Mutating a minibinder against a blue light sensor protein

The target was a blue light sensor protein from the Telluria group.

Target sequence: MSINQLVYVSQAVRKMSVDDLRDIHAQARSNNELVDVTGSLFYNGGWFLQVLEGPAPTLSKLYQKIERDPRHKNSRVLYNEPASFRTFPRWNMNMTNLDERQADKYDELVEVMEAVRANRKIGSASPAVTLLKIFKG

Starting binder sequence: NELIEKILKELEPIADKMLKELYEEYKAGKLSDLVAFFDVQGIAFIINMMAYRAAIKLGFTAEEYYELHGRAMDIVDEINRKYFGN

Backbone model:
Amino acid sequence: MSINQLVYVSQAVRKMSVDDLRDIHAQARSNNELVDVTGSLFYNGGWFLQVLEGPAPTLSKLYQKIERDPRHKNSRVLYNEPASFRTFPRWNMNMTNLDERQADKYDELVEVMEAVRANRKIGSASPAVTLLKIFKG
Amino acid sequence: NELIEKILKELEPIADKMLKELYEEYKAGKLSDLVAFFDVQGIAFIINMMAYRAAIKLGFTAEEYYELHGRAMDIVDEINRKYFGN
């Protein structure tokens, strides 16, 4: 069965506390487990960036649910293409809070998030392409 | 698989160093339980990306990468338990 990787960005409706992020993480992990989706979610400066991996029809249905979540707005898909295998096969959801003390360890990801917020490219590449290059090396 | 073992041997000390540094901050009272929880997840993400990049460079099949990923995450979990006690 083929899989897609779907990358989306959205704006949090307010600044998320660590408790808010815990609740979001728990719900995303549960929802993804029910439908055999894996992924990683990043939060920085009031914005979410998420990679989801799974069958294309499954990702489509899941994204419709995510799009309606009242904790964020203005979601948009940056990338949705077939992939040979999952990047995060053991994680129904990993979550990284890039606002915390270790943000400097994620310089490339913070740069992607900043480019998304500014609606700009990184060099000649879109933020989604840059994110996927980070994964591939 | 010798390549998997070699990669894991290189990743283990990196994961240990990162988790040890995080634990020292946590033990010093600088981090809440929840902040530390998310920082552990960030460390796991970094270790996985190192594993993934190595797998891509070496041309691993999905099965080979999934084994590497699972074992790398087991190592992170073991080190996390060593410092944080679960």
């Amino acid at each position: 069965m083929s899989i897609n990787q779907l990358v989306y960005v959205s704006q949090a409706v307010r600044k998320m506390s660590v408790d808010d992020l815990r609740d979001i993480h728990a719900q995303a992990r549960s929802n993804n487990e029910l439908v055999d989706v894996t992924g990683s979610l990043f939060y920085n400066g009031g914005w979410f960036l998420q990679v989801l991996e799974g069958p294309a029809p499954t990702l489509s249905k899941l994204y419709q649910k995510i799009e309606r979540d009242p904790r964020h707005k203005n979601s948009r898909v940056l990338y949705n293409e077939p992939a040979s295998f999952r990047t995060f096969p053991r994680w129904n959801m990993n979550m990284t809070n890039l606002d915390e003390r270790q943000a400097d360890k994620y310089d490339e990801l913070v740069e992607v998030m900043e480019a998304v917020r500014a609606n700009r490219k990184i060099g000649s590449a879109s933020p989604a392409v840059t994110l996927l290059k980070i994964f591939k090396g | 698989n010798e390549l998997i073992e070699k990669i894991l041997k290189e990743l283990e000390p990196i994961a240990d160093k990162m988790l040890k540094e995080l634990y020292e901050e946590y033990k010093a009272g600088k981090l809440s339980d929840l902040v530390a929880f998310f920082d552990v997840q960030g460390i796991a993400f970094i270790i996985n990306m190192m594993a993934y990049r190595a797998a891509i460079k070496l041309g691993f099949t999905a099965e080979e990468y999934y084994e590497l990923h699972g074992r790398a995450m087991d190592i992170v979990d073991e080190i996390n338990r060593k410092y944080f006690g679960n």

All structures and outcomes below are predictions from modelling, and none has been checked by experiment.

1. The first candidate carried Asp74→Glu in the binder's third helix, where the aspartate formed a salt bridge with target Arg90. It ranked worse than the starting design, which remained the parent sequence. The glutamate only grazed Arg90, and the backbone hydrogen bond between binder Gly70 and that arginine disappeared. Since the charge was unchanged, the extra methylene probably spoiled the geometry.

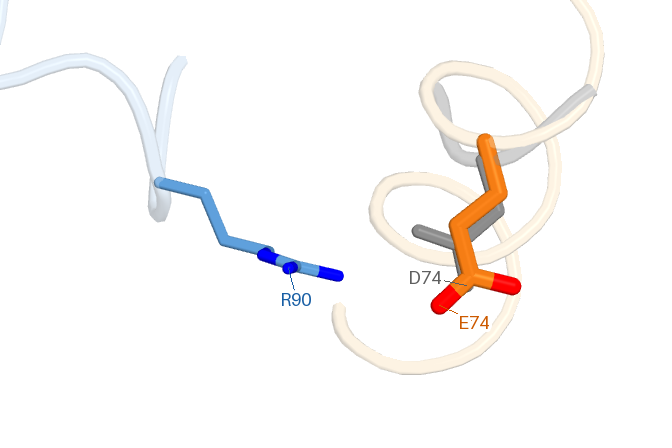
Asp74→Glu beside target Arg90, with the old side chain gray, the new one orange and target residues blue. Each close-up shows one of several predicted models, with close polar atoms joined by dashes; some don't hold up in repeat predictions, and the text doesn't count them.

2. Tyr65→Lys replaced a third-helix ring that lay against target Phe85, Thr87 and Pro89 and hydrogen-bonded to the Thr87 backbone. The calculation strongly disfavored it, and no reliable binding arrangement emerged. A flexible, charged lysine was presumably a poor substitute for a flat ring covering this largely nonpolar stretch of loop.

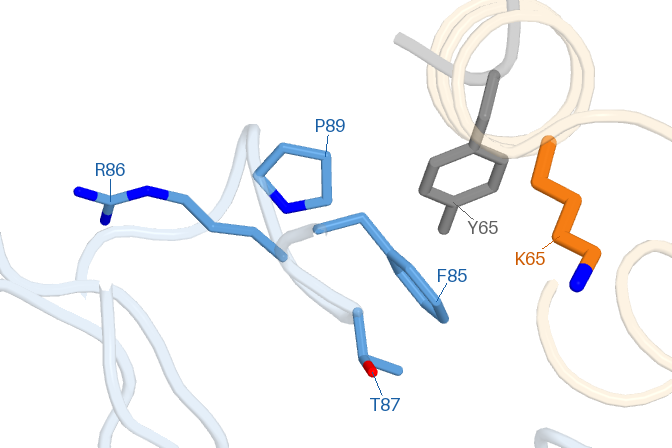
Tyr65→Lys with target Phe85, Arg86, Thr87 and Pro89.

3. Phe45→Ala, in the second helix, removed a ring nestled among target Phe42, Phe88, Trp91, Leu109 and Phe135. This candidate ranked lower. Alanine reached only Trp91, and some contacts elsewhere went too, including binder His69 with target Phe88. A methyl group likely left too much of the hydrophobic pocket empty.

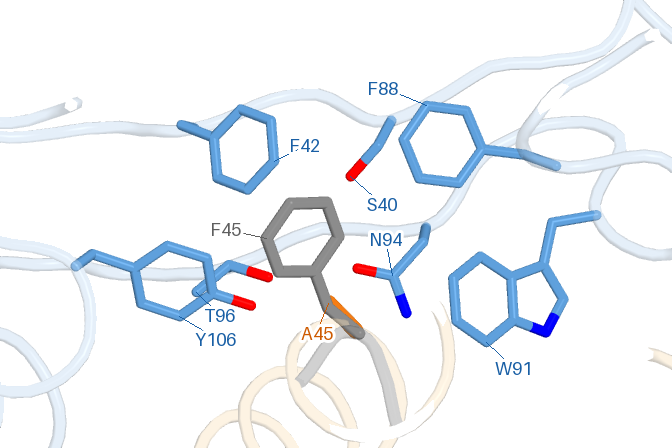
Phe45→Ala amid target residues including Phe42, Phe88 and Trp91.

4. Leu34→Ala shortened a side chain near the start of the second helix that touched target Val18, Asp19 and Arg22. The calculation favored it, and it became the parent sequence. Alanine kept only the Val18 contact. Elsewhere, binder Tyr52 gained a hydrogen bond to the target Lys136 backbone while a few other contacts faded. Less bulk here may have let the helix settle more comfortably.

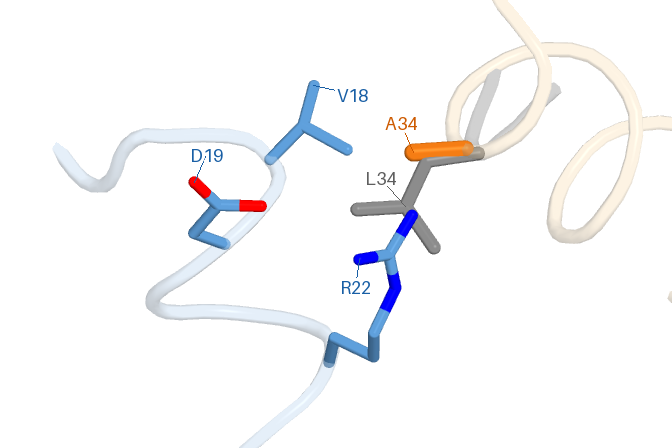
Leu34→Ala next to target Val18, Asp19 and Arg22.

5. Met49→Phe changed a second-helix residue resting against target Thr87 and Phe88. It ranked far below the parent sequence, and the model could not place the binder with confidence. Both residues are hydrophobic, so shape was the likelier problem: methionine can bend into a gap that a rigid ring cannot fit.

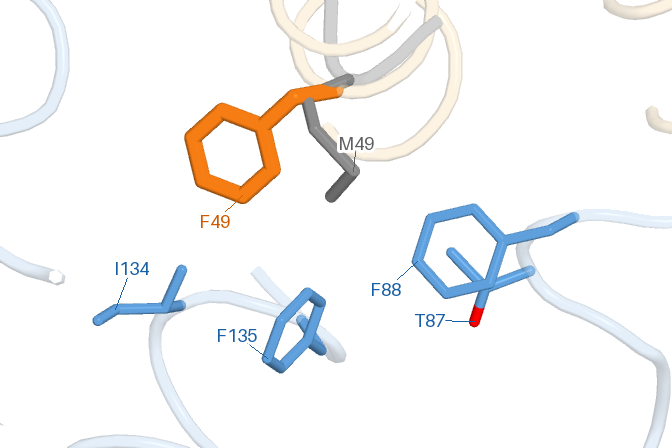
Met49→Phe with target Thr87, Phe88, Ile134 and Phe135.

6. In the third helix, His69→Asn replaced a side chain that contacted target Phe88, Pro89 and Arg90 and hydrogen-bonded to the Arg90 backbone. This candidate ranked higher and was carried forward, along with Ala34. Asparagine touched only Pro89, but binder Asn48 now reached Phe88, Met73 met Arg90, and Asp77 formed a salt bridge with that arginine. The smaller residue may have allowed its neighbors a closer approach to the loop.

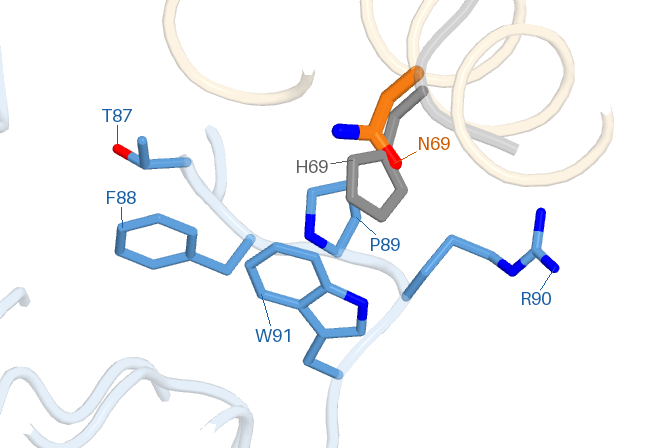
His69→Asn along the target loop from Thr87 to Trp91.

7. Phe45→Arg put a positive charge in place of the ring surrounded by target Phe42, Phe88, Trp91, Tyr106, Leu109 and Phe135. It ranked much worse. Arginine hydrogen-bonded to target Ser40 and touched Phe88 and Asn94, but lost the rest of the pocket, while binder Gln41 lost its hydrogen bonds to target Asn94 and Met95. The new polar contact apparently could not repay the cost of burying a charge and giving up aromatic packing.

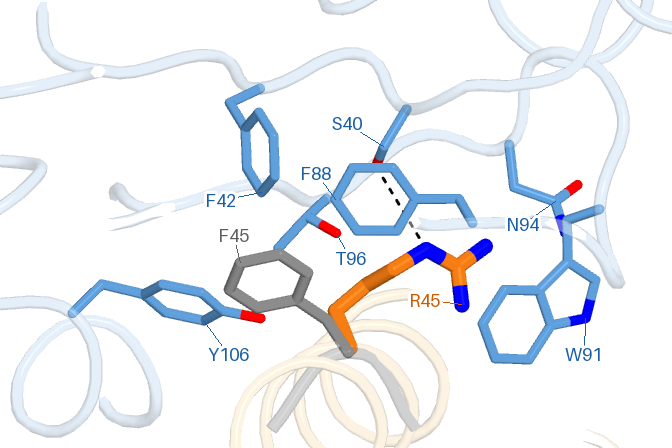
Phe45→Arg with target residues including Ser40, Phe88 and Asn94.

8. Tyr52→Leu/Asn69→His combined a second-helix mutation with a return to the original histidine. Tyr52 had touched target Phe85, Thr87 and Lys136, bonding to the Lys136 backbone, and Asn69 had touched Pro89. The pair was strongly disfavored. Leucine lay against target Phe85 and Phe135, and histidine recovered its earlier loop contacts, but binder Asn48 lost target Phe88. Undoing the earlier gain at position 69 plausibly contributed, although the leucine's share could not be separated.

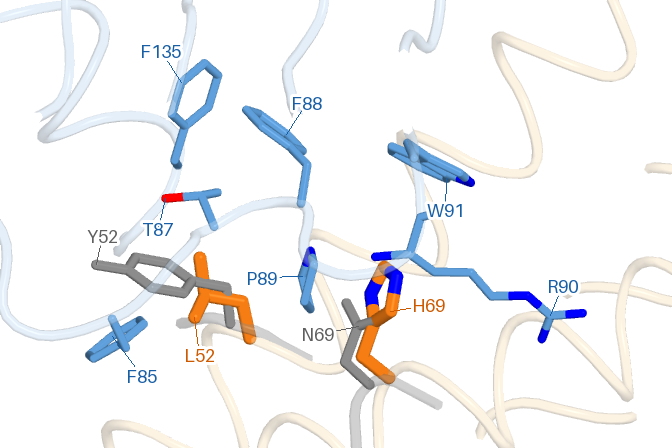
Tyr52→Leu/Asn69→His with target residues including Phe85, Pro89, Arg90 and Phe135.

9. Glu25→Lys/Phe37→Ala reversed a first-helix charge paired with target Arg101 and removed a second-helix ring lying against target His25. The candidate ranked far lower. Lysine hydrogen-bonded to target Gln102, alanine made no lasting contact, and binder Asp39 also lost its salt bridge to Arg101. Leaving that arginine without its acidic partners was probably costly, though the missing ring may have mattered as well.

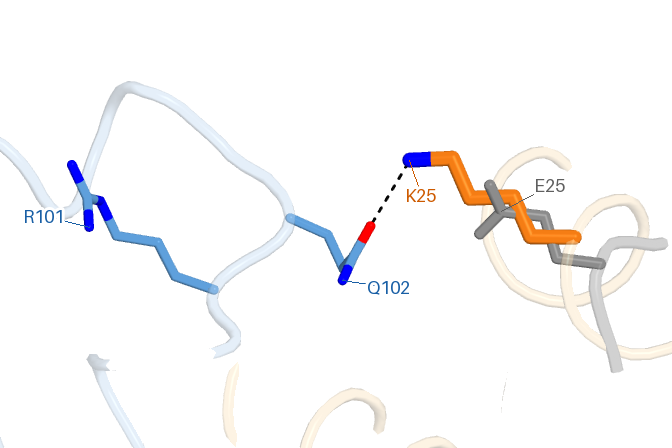
Glu25→Lys near target Arg101 and Gln102.

10. Asp39→Ser took away the second-helix carboxylate that paired with target Arg101. The calculation disfavored this by a wide margin. Serine found no consistent partner, and distant contacts weakened too, with binder Phe45 losing target Phe135 and Tyr66 losing Arg86. The salt bridge may have helped hold the whole binder in register, a job that a short, neutral side chain could not do.

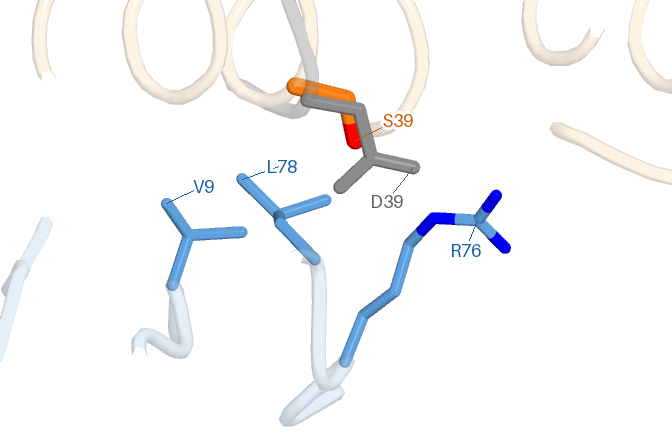
Asp39→Ser with target Val9, Arg76 and Leu78, the parent binder overlaid on the candidate's pose.

11. Phe38→Trp/Met73→Asp altered two separate patches. On the second helix, Phe38 sat among target Val18, Leu21, Arg22 and Met95, and on the third, Met73 leaned on Arg90 and Trp91. The result ranked much lower, with no dependable model of the complex. Tryptophan may have been too large for its site, or aspartate unsuited to covering the target's Trp91, and either could have been enough.

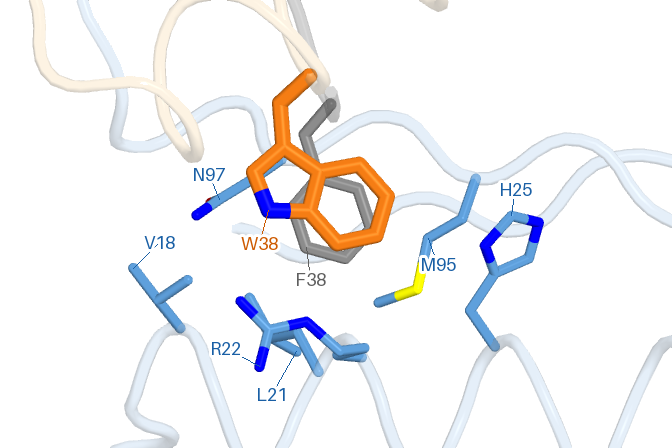
Phe38→Trp with target residues including Val18, Leu21, Arg22 and Met95.

12. Ala34→Phe enlarged the small binder residue that touched only target Val18. It ranked far worse than the parent sequence. The ring reached Arg22 as well as Val18, but binder Asp39 lost its salt bridge to target Arg101. Alanine had now outranked both leucine and phenylalanine, suggesting that bulk here disturbed the helix's seating more than the added contact was worth.

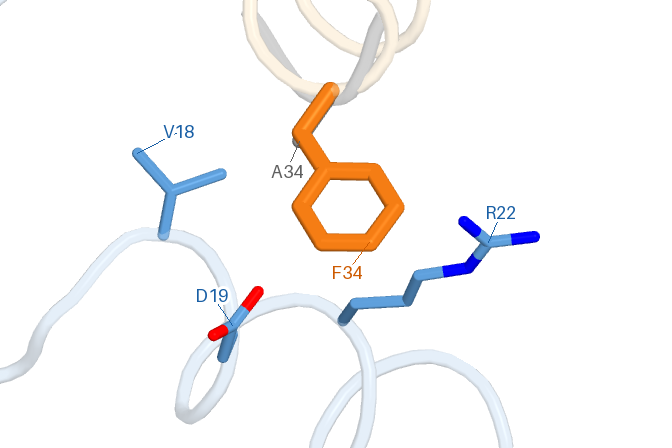
Ala34→Phe beside target Val18, Asp19 and Arg22.

13. Gly42→Ile/Ile46→Gln changed positions one turn apart on the second helix. The Gly42 backbone had hydrogen-bonded to target Tyr106, and Ile46 had rested against Lys105 and Tyr106. This candidate was disfavored. Ile42 kept the bond and added packing with target Thr96, Arg101 and Tyr106, whereas Gln46 retained only Tyr106. Binder Gln41 lost its bond to the target Met95 backbone. Crowding at 42 or greater polarity at 46 could have been responsible.

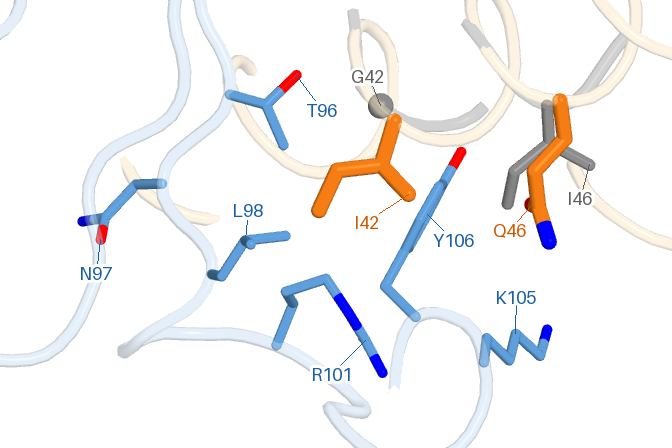
Gly42→Ile/Ile46→Gln with target residues including Thr96, Arg101, Lys105 and Tyr106.

14. Tyr52→Gly/Gly70→Ala removed the binder ring contacting target Phe85, Thr87 and Lys136, and added a methyl group where the third helix's backbone bonded to target Arg90. The calculation heavily disfavored the pair and gave no trustworthy placement. Glycine at 52 would leave Phe85 less covered and could loosen the helix, while alanine at 70 might crowd Arg90. Neither was tested alone.

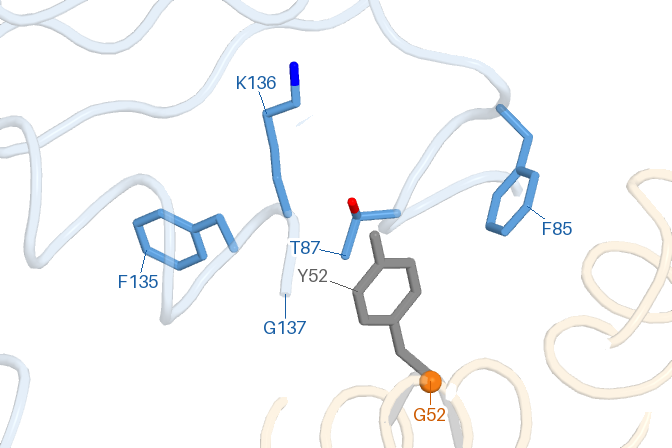
Tyr52→Gly overlaid on the parent's pose, with target residues including Phe85, Thr87 and Lys136.

15. Phe38→Ala/Arg53→Ile replaced the binder ring set among target Val18, Leu21, Arg22 and Met95, along with a second-helix arginine paired with target Glu108. It ranked much worse. Ala38 had no stable contact, and Ile53 lay against target Leu132 and Phe135. Binder Phe37 and Gln41 also lost interactions. The new hydrophobic contacts seemingly did not make up for an emptied pocket and a lost salt bridge together.

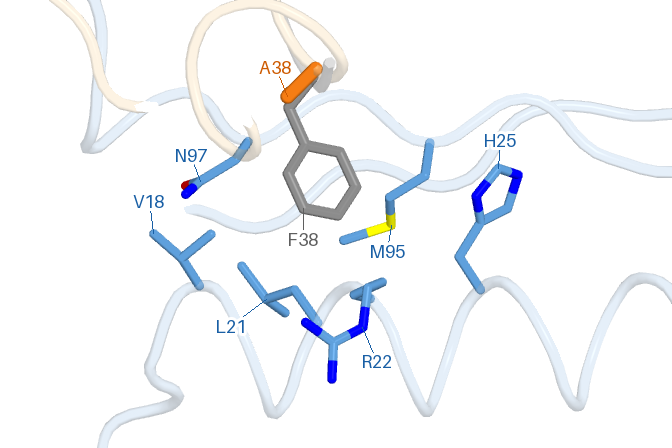
Phe38→Ala with target residues including Val18, Leu21, Arg22 and Met95.

16. Phe45→Gln/Tyr65→Gln exchanged two binder rings for amides, one in the pocket around target Phe42, Phe88 and Trp91, the other against Phe85, Thr87 and Pro89. The candidate ranked far lower. Gln45 hydrogen-bonded to target Ser40 and Asn94 and kept some packing, but lost Phe42 and Leu109. Gln65 made only a bond to the target Arg86 backbone. As the earlier single mutations at both positions had suggested, these sites seemed to need broad nonpolar surfaces.

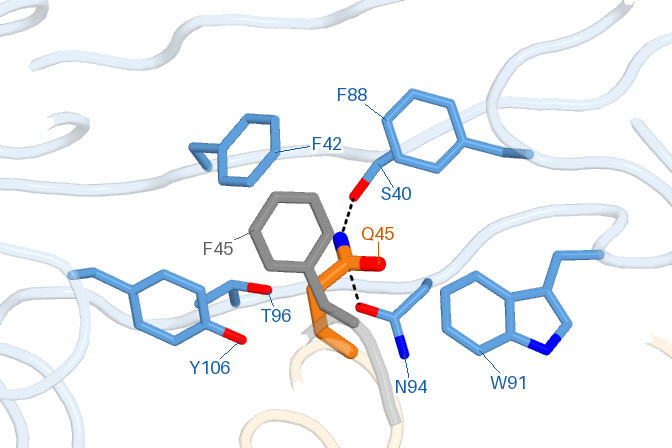
Phe45→Gln with target residues including Ser40, Phe42, Trp91 and Asn94.

17. Phe45→Tyr/Tyr52→Leu added a hydroxyl to the binder ring in the Phe42, Phe88 and Trp91 pocket of the target, and replaced the ring touching target Phe85, Thr87 and Lys136. This pair ranked higher and became the parent sequence. Tyr45 kept the pocket contacts except Phe135, which Leu52 now touched along with Phe85, and binder Met49 gained target Ile134. Preserving an aromatic ring while redistributing the nearby packing may explain the result. Leu52 had also appeared in the strongly disfavored candidate with His69, so neither mutation could be credited alone.

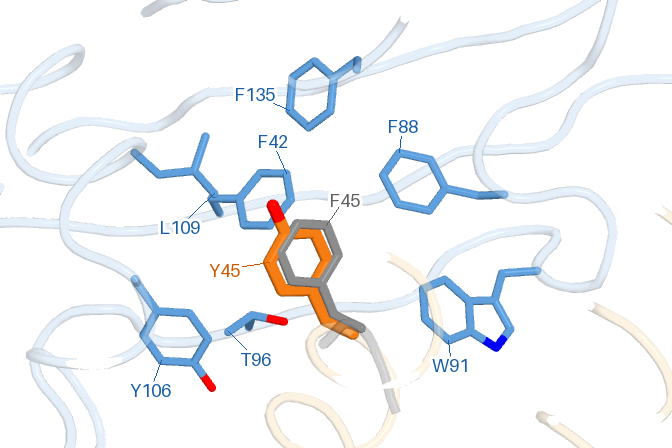
Phe45→Tyr among target residues including Phe42, Phe88, Trp91, Tyr106 and Leu109.

The best design overall carried Leu34→Ala/Phe45→Tyr/Tyr52→Leu/His69→Asn. It ranked far better than the starting binder, and its interface was predicted with confidence.

Final binder sequence: NELIEKILKELEPIADKMLKELYEEYKAGKLSDAVAFFDVQGIAYIINMMALRAAIKLGFTAEEYYELNGRAMDIVDEINRKYFGN

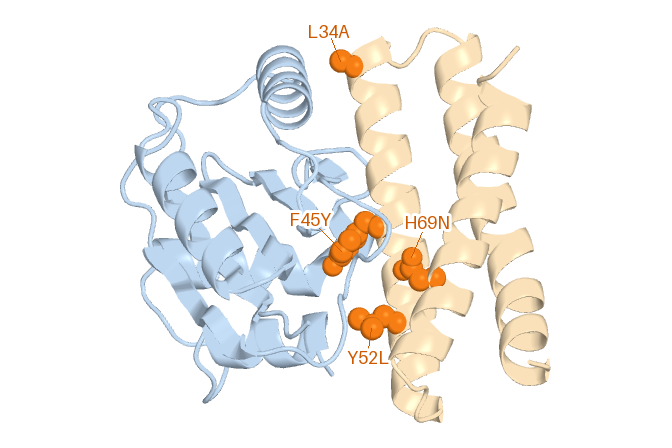
The final complex, with the target pale blue, the binder pale orange and the side chains that differ from the start as orange spheres.

For this target, the predictions favored a hydrophobic core on the binder's second helix: an aromatic ring at 45 in the pocket formed by target Phe42, Phe88 and Trp91, and a flexible methionine at 49. Leucine at 52 suited target Phe85 and Phe135 when paired with Tyr45. Phe38 against target Val18, Leu21 and Met95 also looked worth keeping, though it was only mutated in pairs. On the third helix, Tyr65 was the preferred cover for the target loop from Phe85 to Pro89.

Around that core, the calculations favored acidic partners for the target's arginines, with binder Asp39 and probably Glu25 facing Arg101, and the short Asp74, joined by Asp77, facing Arg90. Smaller residues ranked better at 34 (alanine) and 69 (asparagine), despite touching less of the target themselves. The predictions argued against bulk at 34, a rigid ring at 49, loss of the charge at 39, and giving up the aromatic rings at 45 or 65, even in exchange for new hydrogen bonds.